User: A serine sits just where a loop turns into a helix on my target, plipastatin synthase subunit E from Actinomycetes, and an antibody Fv is modelled against that face. The target chain may be a single domain of the protein.

Target: MDIATIENQIITWCRELGLKITSADDDFFACGGTSLTAVKLMNRADAQYSEDALSPDDLYERSSIAAIAATIHANLLETAPQR

Starting Fv: VH: QVQLVQSGAEVKKPGSSVKVSCKASGGTYKYLLDGWVRQAPGQGLEWVGSVIPLIDEINYARKFQGRVTITADKSSNIAYMELTSLRFEDTAVYYCARERFFVVKTGGGYTDAIEDVWGQGTTVTVSS VL: QSALTQPPSASGSPGQSVTISCTGTYNDVGAVSSVSWYQQHAGKVPKLMIFEVNKKPSGVPDRFSGSKSGNTASLTVSGLQAEDEADYYCSSDIGSDDAKVFGGGTKLTVL

Predicted starting complex, target first:
Amino acid sequence: MDIATIENQIITWCRELGLKITSADDDFFACGGTSLTAVKLMNRADAQYSEDALSPDDLYERSSIAAIAATIHANLLETAPQR
Amino acid sequence: QVQLVQSGAEVKKPGSSVKVSCKASGGTYKYLLDGWVRQAPGQGLEWVGSVIPLIDEINYARKFQGRVTITADKSSNIAYMELTSLRFEDTAVYYCARERFFVVKTGGGYTDAIEDVWGQGTTVTVSS
Amino acid sequence: QSALTQPPSASGSPGQSVTISCTGTYNDVGAVSSVSWYQQHAGKVPKLMIFEVNKKPSGVPDRFSGSKSGNTASLTVSGLQAEDEADYYCSSDIGSDDAKVFGGGTKLTVL
Repeated sequence: MDIATIENQIITWCRELGLKITSADDDFFACGGTSLTAVKLMNRADAQYSEDALSPDDLYERSSIAAIAATIHANLLETAPQR
Repeated sequence: QVQLVQSGAEVKKPGSSVKVSCKASGGTYKYLLDGWVRQAPGQGLEWVGSVIPLIDEINYARKFQGRVTITADKSSNIAYMELTSLRFEDTAVYYCARERFFVVKTGGGYTDAIEDVWGQGTTVTVSS
Repeated sequence: QSALTQPPSASGSPGQSVTISCTGTYNDVGAVSSVSWYQQHAGKVPKLMIFEVNKKPSGVPDRFSGSKSGNTASLTVSGLQAEDEADYYCSSDIGSDDAKVFGGGTKLTVL
């Protein structure tokens, strides 16, 4: 799973949650994100990617769409089976 | 299968305090919104405050700020709502309620789903 | 003194449809996706019927539906049944502070 695919998914989810996102550089909270929408985003990430794919600490510290996608991508690499 | 069980009815004098408990029984859940809602006799529902346990975020209705404290004892799965400086107008049934968020797979993605559970209510009567 | 305005009562005959409105400001209704509806039978605890404008928790009958247009959310009960007689409350999560507000409630009578 590449980062660009994850970025597009996060943008789609943010828009479904009511945020005004125009690019991956936008900040989740500056564009209308709240604690409740953050919980919903993290829950979707758990279901789509992996348990704890997006932690609260990481989301609140690095909250641009690009940073969120990078966090999820990094966590997927850590949980992937070795070949 | 969460059940929320609240403490019993209270009769209080004006100026005193009340602390209502809410014990959750059932499974362990991550994505929760726990709320406190009251209903005065013959009146509608009124939000008092809520907690998002995952991030330990507590929000209080503006009307109650300074008089309400919501806490939780995670070791016992008991939440508390304390209301101070009681007035006659605080006479109401006080409910705890829990929303559990989960997702359901749809064709090409996921959508949000909710389970909703309410405690039985705690009647608080403020009279002199 | 609710920020969300509901009619105090509504009525319909069995088998008919009834729509209950919930009107607020742009910030309370128009801009938010977190509008919910609760049902409360006399002497019972409330029950969530609709969340996120038009989604239903498991076990809520198909005859209950929700919608939003402008600053007004609506609950529609089609195929009205006697057990639908209850009080109905809308609620909204107000954006940046995760606050919740309830409408004043609507008493639905089945004639």

How does the antibody meet it?

Reply: The serine is the target's Ser35, which heavy-chain Glu57 and light-chain Asp98 hydrogen-bond. Heavy-chain Tyr31, Leu54, Ile55, Phe101 and Val103 cover the mostly helical surface nearby, and salt bridges reach the target's Lys40, Arg44, Asp46 and Asp52. Numbering runs sequentially along each chain, without an antibody scheme. All structures and binding changes here are computed, and none is confirmed by experiment. Each step is compared with the incumbent, the best design so far.

User: What happens with heavy-chain lysine 30 to glutamine and leucine 33 to tyrosine?

Reply: Computed binding goes down sharply. Lys30, in CDR-H1, forms salt bridges with the target's Asp46 and Asp52, which neutral glutamine cannot do. Leu33 only grazes the target's Leu36, and tyrosine may be too bulky there. The variant has no reliable pose, so both explanations are inferences.

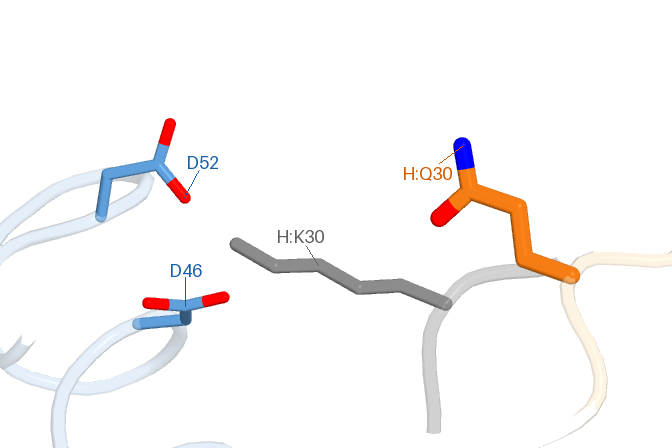
Heavy-chain lysine 30 to glutamine, laid onto the earlier pose near Asp46 and Asp52, with the old side chain gray, the new one orange and target residues blue. In every panel, a dashed line is a polar contact in that particular model; the text goes by what most predictions agree on, which may be fewer bonds.

User: And heavy-chain tyrosine 31 to threonine, with light-chain serine 96 to histidine?

Reply: That brings a large predicted loss. Tyr31 lies against the target's Val39, Met42, Asn43 and Asp46 and hydrogen-bonds to Asp46. Threonine, probably too short, keeps none of this, although heavy-chain Leu32 now meets Val39. Light-chain position 96 makes no lasting contact either way, which points toward the missing ring.

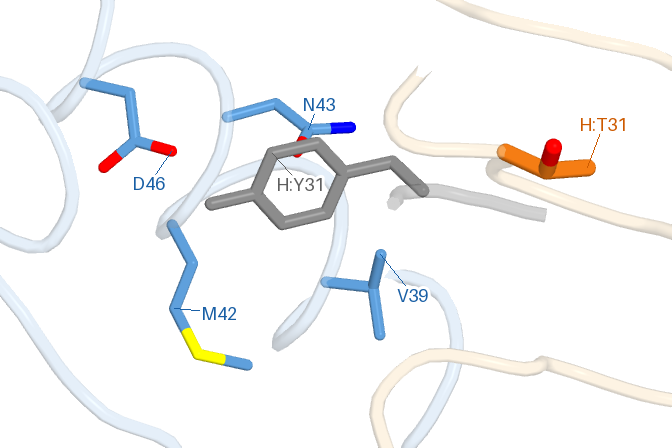
Heavy-chain tyrosine 31 to threonine, with the target's Val39, Met42, Asn43 and Asp46.

User: What about heavy-chain glutamate 57 to isoleucine and aspartate 112 to asparagine?

Reply: The pair is predicted to be neutral. Position 57, in CDR-H2, trades its hydrogen bond to the target's Ser35 for packing against Ser35 and Tyr60. In CDR-H3, the salt bridge from position 112 to the target's Arg44 becomes a hydrogen bond. Both changes may be mild, or they may cancel.

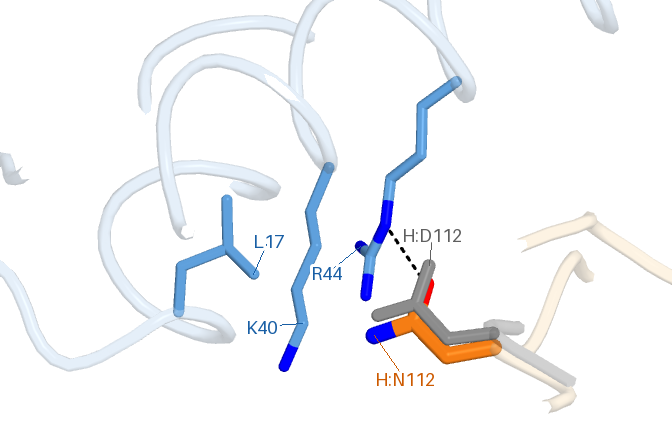
Heavy-chain aspartate 112 to asparagine, with the target's Leu17, Lys40 and Arg44.

User: Heavy-chain tyrosine 31 to asparagine, with aspartate 112 to glutamine?

Reply: The variant scores far below the incumbent and cannot be placed with confidence. Asparagine can form hydrogen bonds but lacks the broad face that tyrosine lays over the target's Val39 and Met42. Glutamine also gives up the charge that pairs with Arg44, though the previous step suggests that charge is the smaller concern.

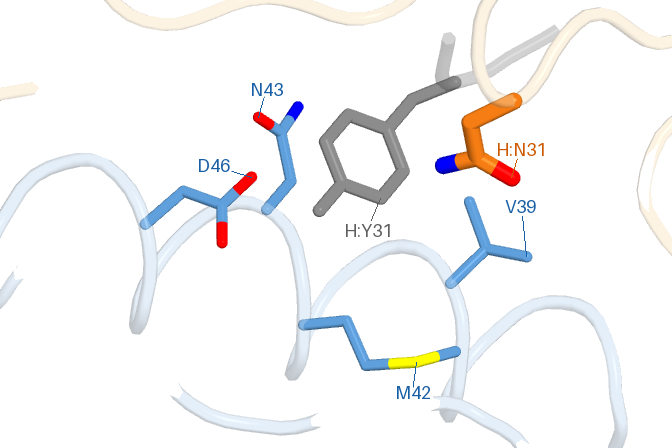
Heavy-chain tyrosine 31 to asparagine, laid onto the earlier pose beside the target's Val39, Met42, Asn43 and Asp46.

User: Suppose heavy-chain isoleucine 55 and phenylalanine 102 both go to asparagine.

Reply: The modelled interaction gets much weaker. Ile55, in CDR-H2, rests on the target's Pro56 and Tyr60. Asparagine keeps Tyr60 and hydrogen-bonds to Ser35, but loses Pro56. Position 102 only brushes the target's Asn43 in either form. Elsewhere some contacts form, while heavy-chain Tyr31 loses its packing on Asp46 and Val103 leaves Ala47. A polar amide plausibly suits the proline and aromatic ring poorly, but removing the phenylalanine could also unsettle CDR-H3.

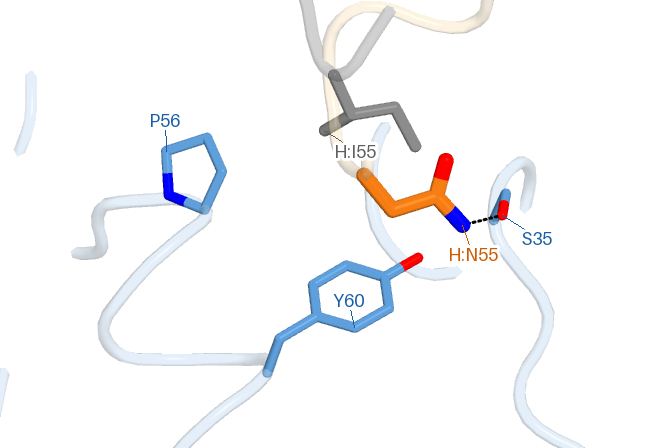
Heavy-chain isoleucine 55 to asparagine, with the target's Ser35, Pro56 and Tyr60.

User: And heavy-chain isoleucine 55 to leucine, with lysine 105 to tyrosine?

Reply: Computed binding goes up, and this becomes the incumbent, carrying both mutations forward. Leucine keeps the target's Pro56 and Tyr60 and adds Ser35 and Val39. It branches farther from the backbone than isoleucine, which may fit this patch better. Position 105 has no stable target contact before or after, so the contacts point to leucine, though the two are not tested apart.

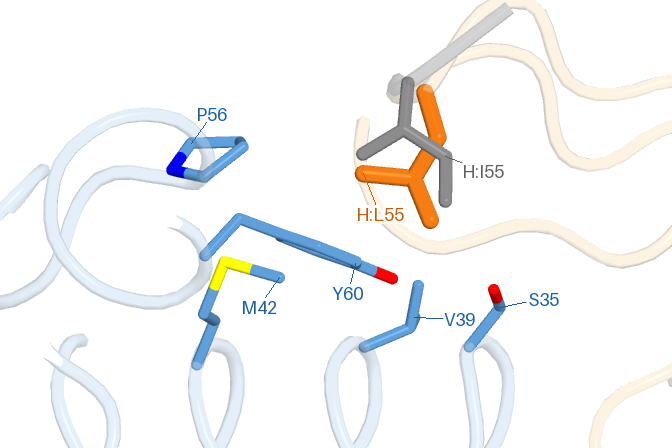
Heavy-chain isoleucine 55 to leucine, with the target's Ser35, Val39, Met42, Pro56 and Tyr60.

User: What does heavy-chain tyrosine 31 to arginine do, alongside aspartate 112 to asparagine?

Reply: It is predicted to be strongly deleterious, and no dependable pose emerges. In the incumbent, Tyr31 hydrogen-bonds to the target's Met42 backbone as well as Asp46. Arginine might seem a natural partner for that aspartate, but its flexible, charged chain is probably a poor substitute for a ring. Asn112 gives up the Arg44 salt bridge, yet appears in an earlier neutral pair, so suspicion falls on position 31.

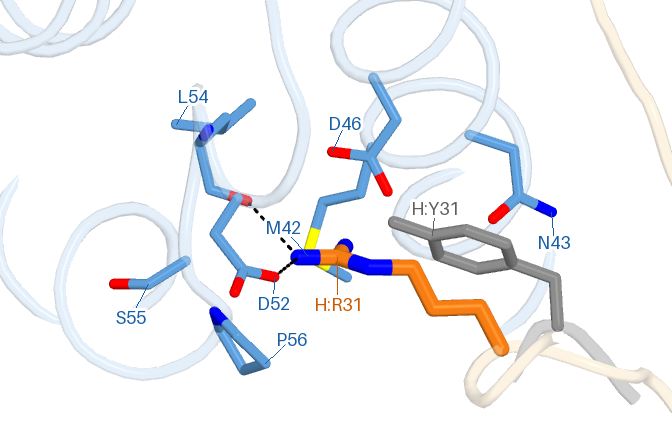
Heavy-chain tyrosine 31 to arginine, with the target's Met42, Asn43, Asp46, Asp52, Leu54, Ser55 and Pro56.

User: How about heavy-chain tyrosine 31 to threonine with light-chain glutamate 52 to tyrosine?

Reply: The predicted loss is large. Threonine again has no lasting hold on the target. In CDR-L2, tyrosine replaces the salt bridge to the target's Lys40 with packing and a hydrogen bond. Heavy-chain Leu32 and Ile52 gain contacts, but Lys30 loses the target's Asp52 and Phe101 loses Leu36, suggesting that the interface shifts.

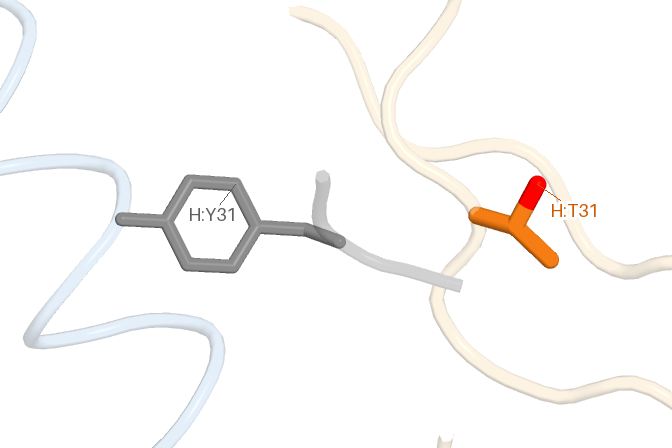
Heavy-chain tyrosine 31 to threonine, with the old binder laid onto the new pose and no target residue close enough to draw.

User: And heavy-chain tyrosine 31 to tryptophan, with light-chain serine 96 to histidine?

Reply: Computed binding stays about level, so the incumbent stands. Tryptophan covers the same four target residues and hydrogen-bonds to Asn43 instead, while heavy-chain Lys30 loses Asp46 and Leu54 loses Met42. His96 only skims the target's loop at Gly32 and Thr34. Since that histidine also accompanies threonine in an earlier large loss, the contrast suggests that position 31 needs an aromatic ring.

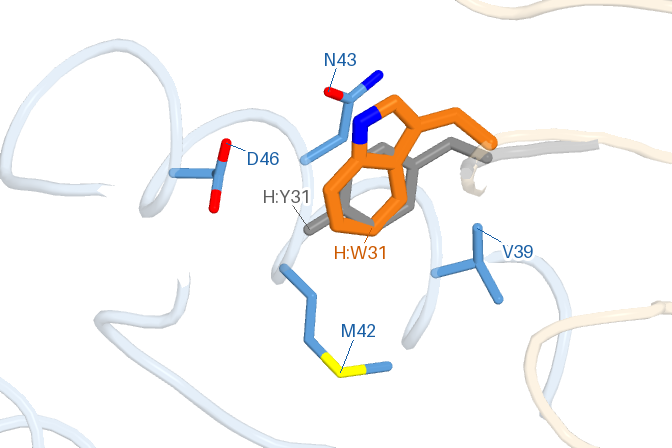
Heavy-chain tyrosine 31 to tryptophan, with the target's Val39, Met42, Asn43 and Asp46.

User: Light-chain glycine 95 to serine and aspartate 98 to glycine?

Reply: The variant scores about even with the incumbent. Asp98, in CDR-L3, hydrogen-bonds to the target's Thr34 and Ser35 and to the backbone of Ser35 and Leu36, all of which glycine abandons. Position 95 stays at the fringe of Thr34. Light-chain Ser34 gains a hydrogen bond to the target's Lys40, which may compensate. Exposed hydrogen bonds can also be worth little when water can replace them.

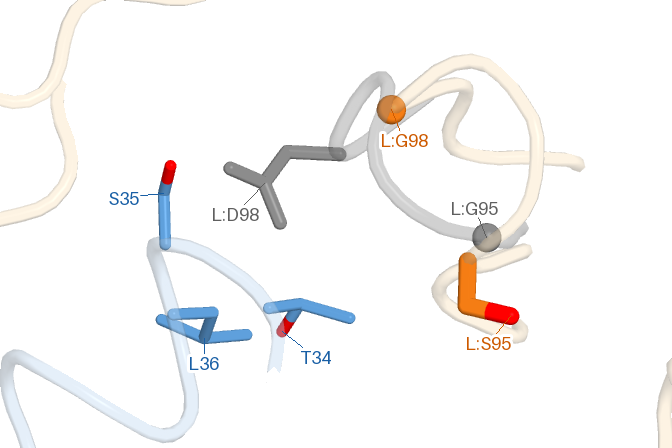
Light-chain aspartate 98 to glycine and glycine 95 to serine, with the target's Thr34, Ser35 and Leu36.

User: What about heavy-chain leucine 55 to methionine and light-chain serine 96 to valine?

Reply: There is no clear predicted gain or loss. Methionine keeps leucine's contacts and adds the target's Ala38 and Met42, while heavy-chain Ile52 picks up Leu36. Valine loses serine's faint touch on Thr34. The patch seems to accept either nonpolar side chain, with methionine's flexibility perhaps offsetting its reach.

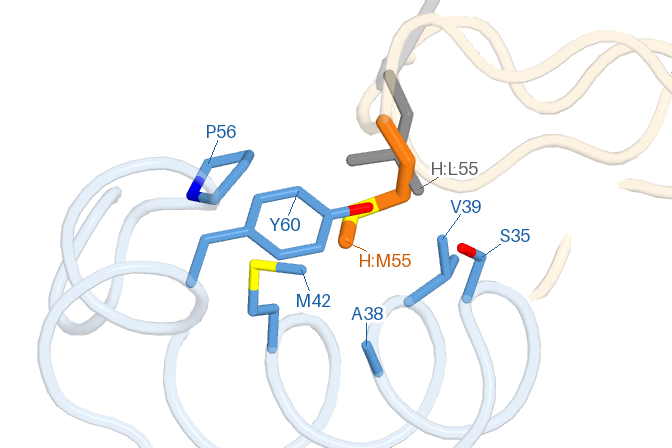
Heavy-chain leucine 55 to methionine, with the target's Ser35, Ala38, Val39, Met42, Pro56 and Tyr60.

User: And light-chain glycine 95 to arginine, with aspartate 98 to glutamate?

Reply: This is predicted to be neutral too. Neither new side chain settles on the target, so Asp98's hydrogen bonds around Ser35 disappear again, now with no replacement contact. That strengthens the inference that they contribute little.

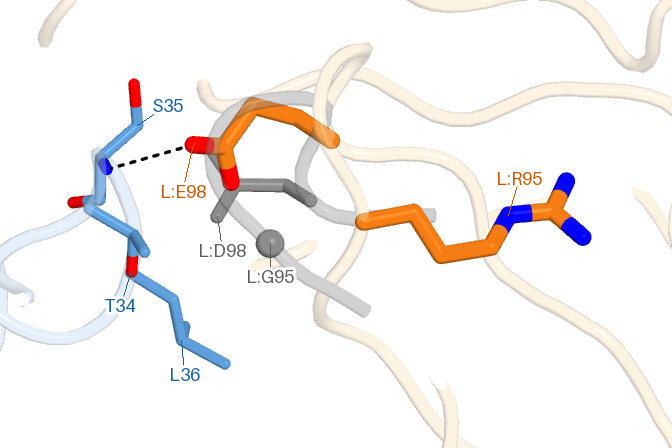
Light-chain aspartate 98 to glutamate and glycine 95 to arginine, with the target's Thr34, Ser35 and Leu36.

User: Heavy-chain lysine 30 to tyrosine, with phenylalanine 102 to glutamine?

Reply: Computed binding goes down steeply, and the pose is uncertain. Tyrosine cannot supply lysine's charge to the target's Asp46 and Asp52. Phe102 has only marginal contact with Asn43, but may support its own loop. Both positions also feature in earlier large losses, always with another mutation, so neither can be singled out.

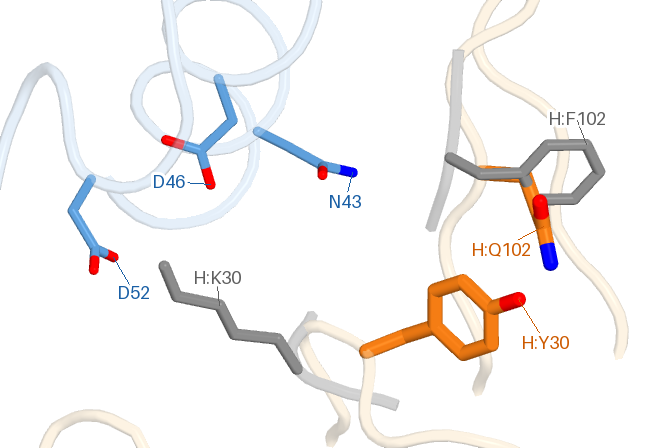
Heavy-chain lysine 30 to tyrosine and phenylalanine 102 to glutamine, with the target's Asn43, Asp46 and Asp52.

User: What happens with light-chain glutamate 52 to tryptophan and aspartate 93 to valine?

Reply: The modelled interaction gets weaker. Tryptophan lies against the target's Leu17 and Lys40 but forfeits the Lys40 salt bridge. Position 93 remains barely in reach of Leu36. Light-chain Lys55 is no longer close to the target's like-charged Arg44, but that relief does not rescue the variant. The lost salt bridge is a plausible cause.

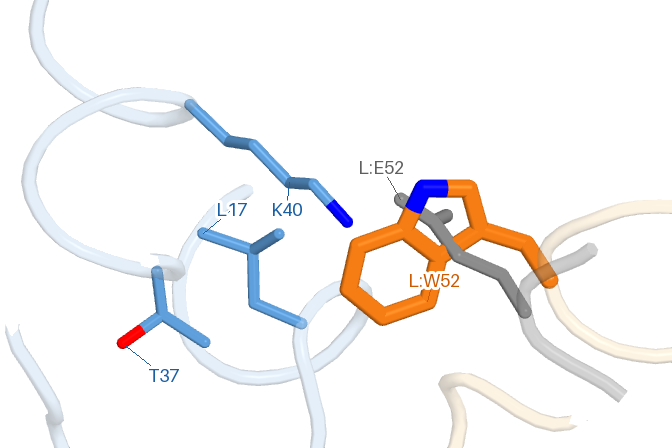
Light-chain glutamate 52 to tryptophan, with the target's Leu17, Thr37 and Lys40.

User: And heavy-chain tyrosine 110 to leucine, with light-chain aspartate 93 to tyrosine?

Reply: The pair is predicted to be beneficial and becomes the incumbent. Tyr110, in CDR-H3, contacts the target's Ala47 and Gln48 and hydrogen-bonds to the Ala47 backbone. Leucine instead nestles against Trp13, Arg44 and Gln48, while heavy-chain Tyr105 takes over the backbone hydrogen bond. Light-chain Tyr93 packs against the target's Leu36, which aspartate hardly reaches. Both mutations add nonpolar contact, and either could account for the gain.

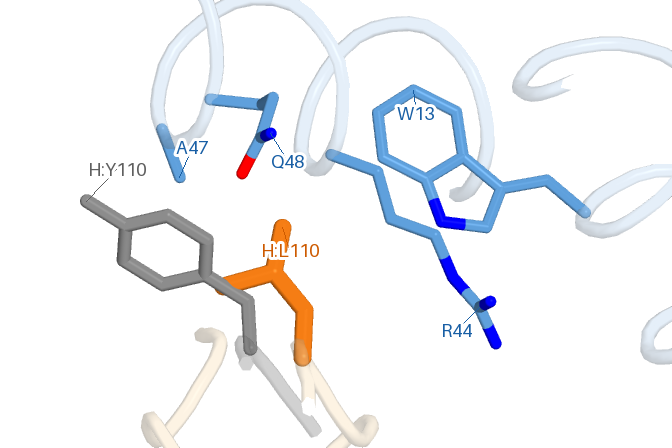
Heavy-chain tyrosine 110 to leucine, with the target's Trp13, Arg44, Ala47 and Gln48.

User: Which design is best overall, and what does this target want?

Reply: The best is that incumbent, with heavy-chain Leu55, Tyr105 and Leu110 and light-chain Tyr93. It scores above the start in predicted binding, with a confidently modelled interface.

Final Fv: VH: QVQLVQSGAEVKKPGSSVKVSCKASGGTYKYLLDGWVRQAPGQGLEWVGSVIPLLDEINYARKFQGRVTITADKSSNIAYMELTSLRFEDTAVYYCARERFFVVYTGGGLTDAIEDVWGQGTTVTVSS VL: QSALTQPPSASGSPGQSVTISCTGTYNDVGAVSSVSWYQQHAGKVPKLMIFEVNKKPSGVPDRFSGSKSGNTASLTVSGLQAEDEADYYCSSYIGSDDAKVFGGGTKLTVL

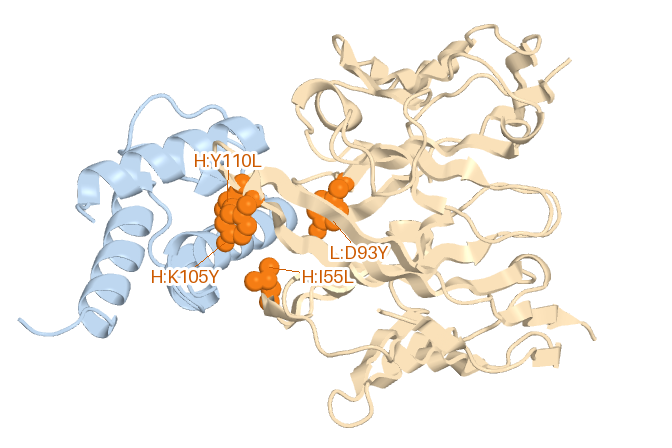
The final complex, with the target pale blue, the binder pale orange and side chains that differ from the start as orange spheres.

The predictions favor an aromatic ring at heavy-chain 31, over the target's Val39, Met42, Asn43 and Asp46, and leucine or methionine at heavy-chain 55, against Pro56 and Tyr60. They favor heavy-chain Leu110 near Trp13 together with light-chain Tyr93 on Leu36, with heavy-chain Tyr105 bonding to the Ala47 backbone. Heavy-chain Phe101 and Val103 also line the interface but are untested.

Around that packing, they favor keeping a positive charge at heavy-chain 30 for Asp46 and Asp52, and a negative one at light-chain 52 for Lys40, though the evidence comes from paired mutations. Heavy-chain 57 and 112 and light-chain 95, 96 and 98 look more tolerant. The changes to avoid, on these predictions, are small or charged side chains at heavy-chain 31 and, less certainly, polar amides at heavy-chain 55 or 102.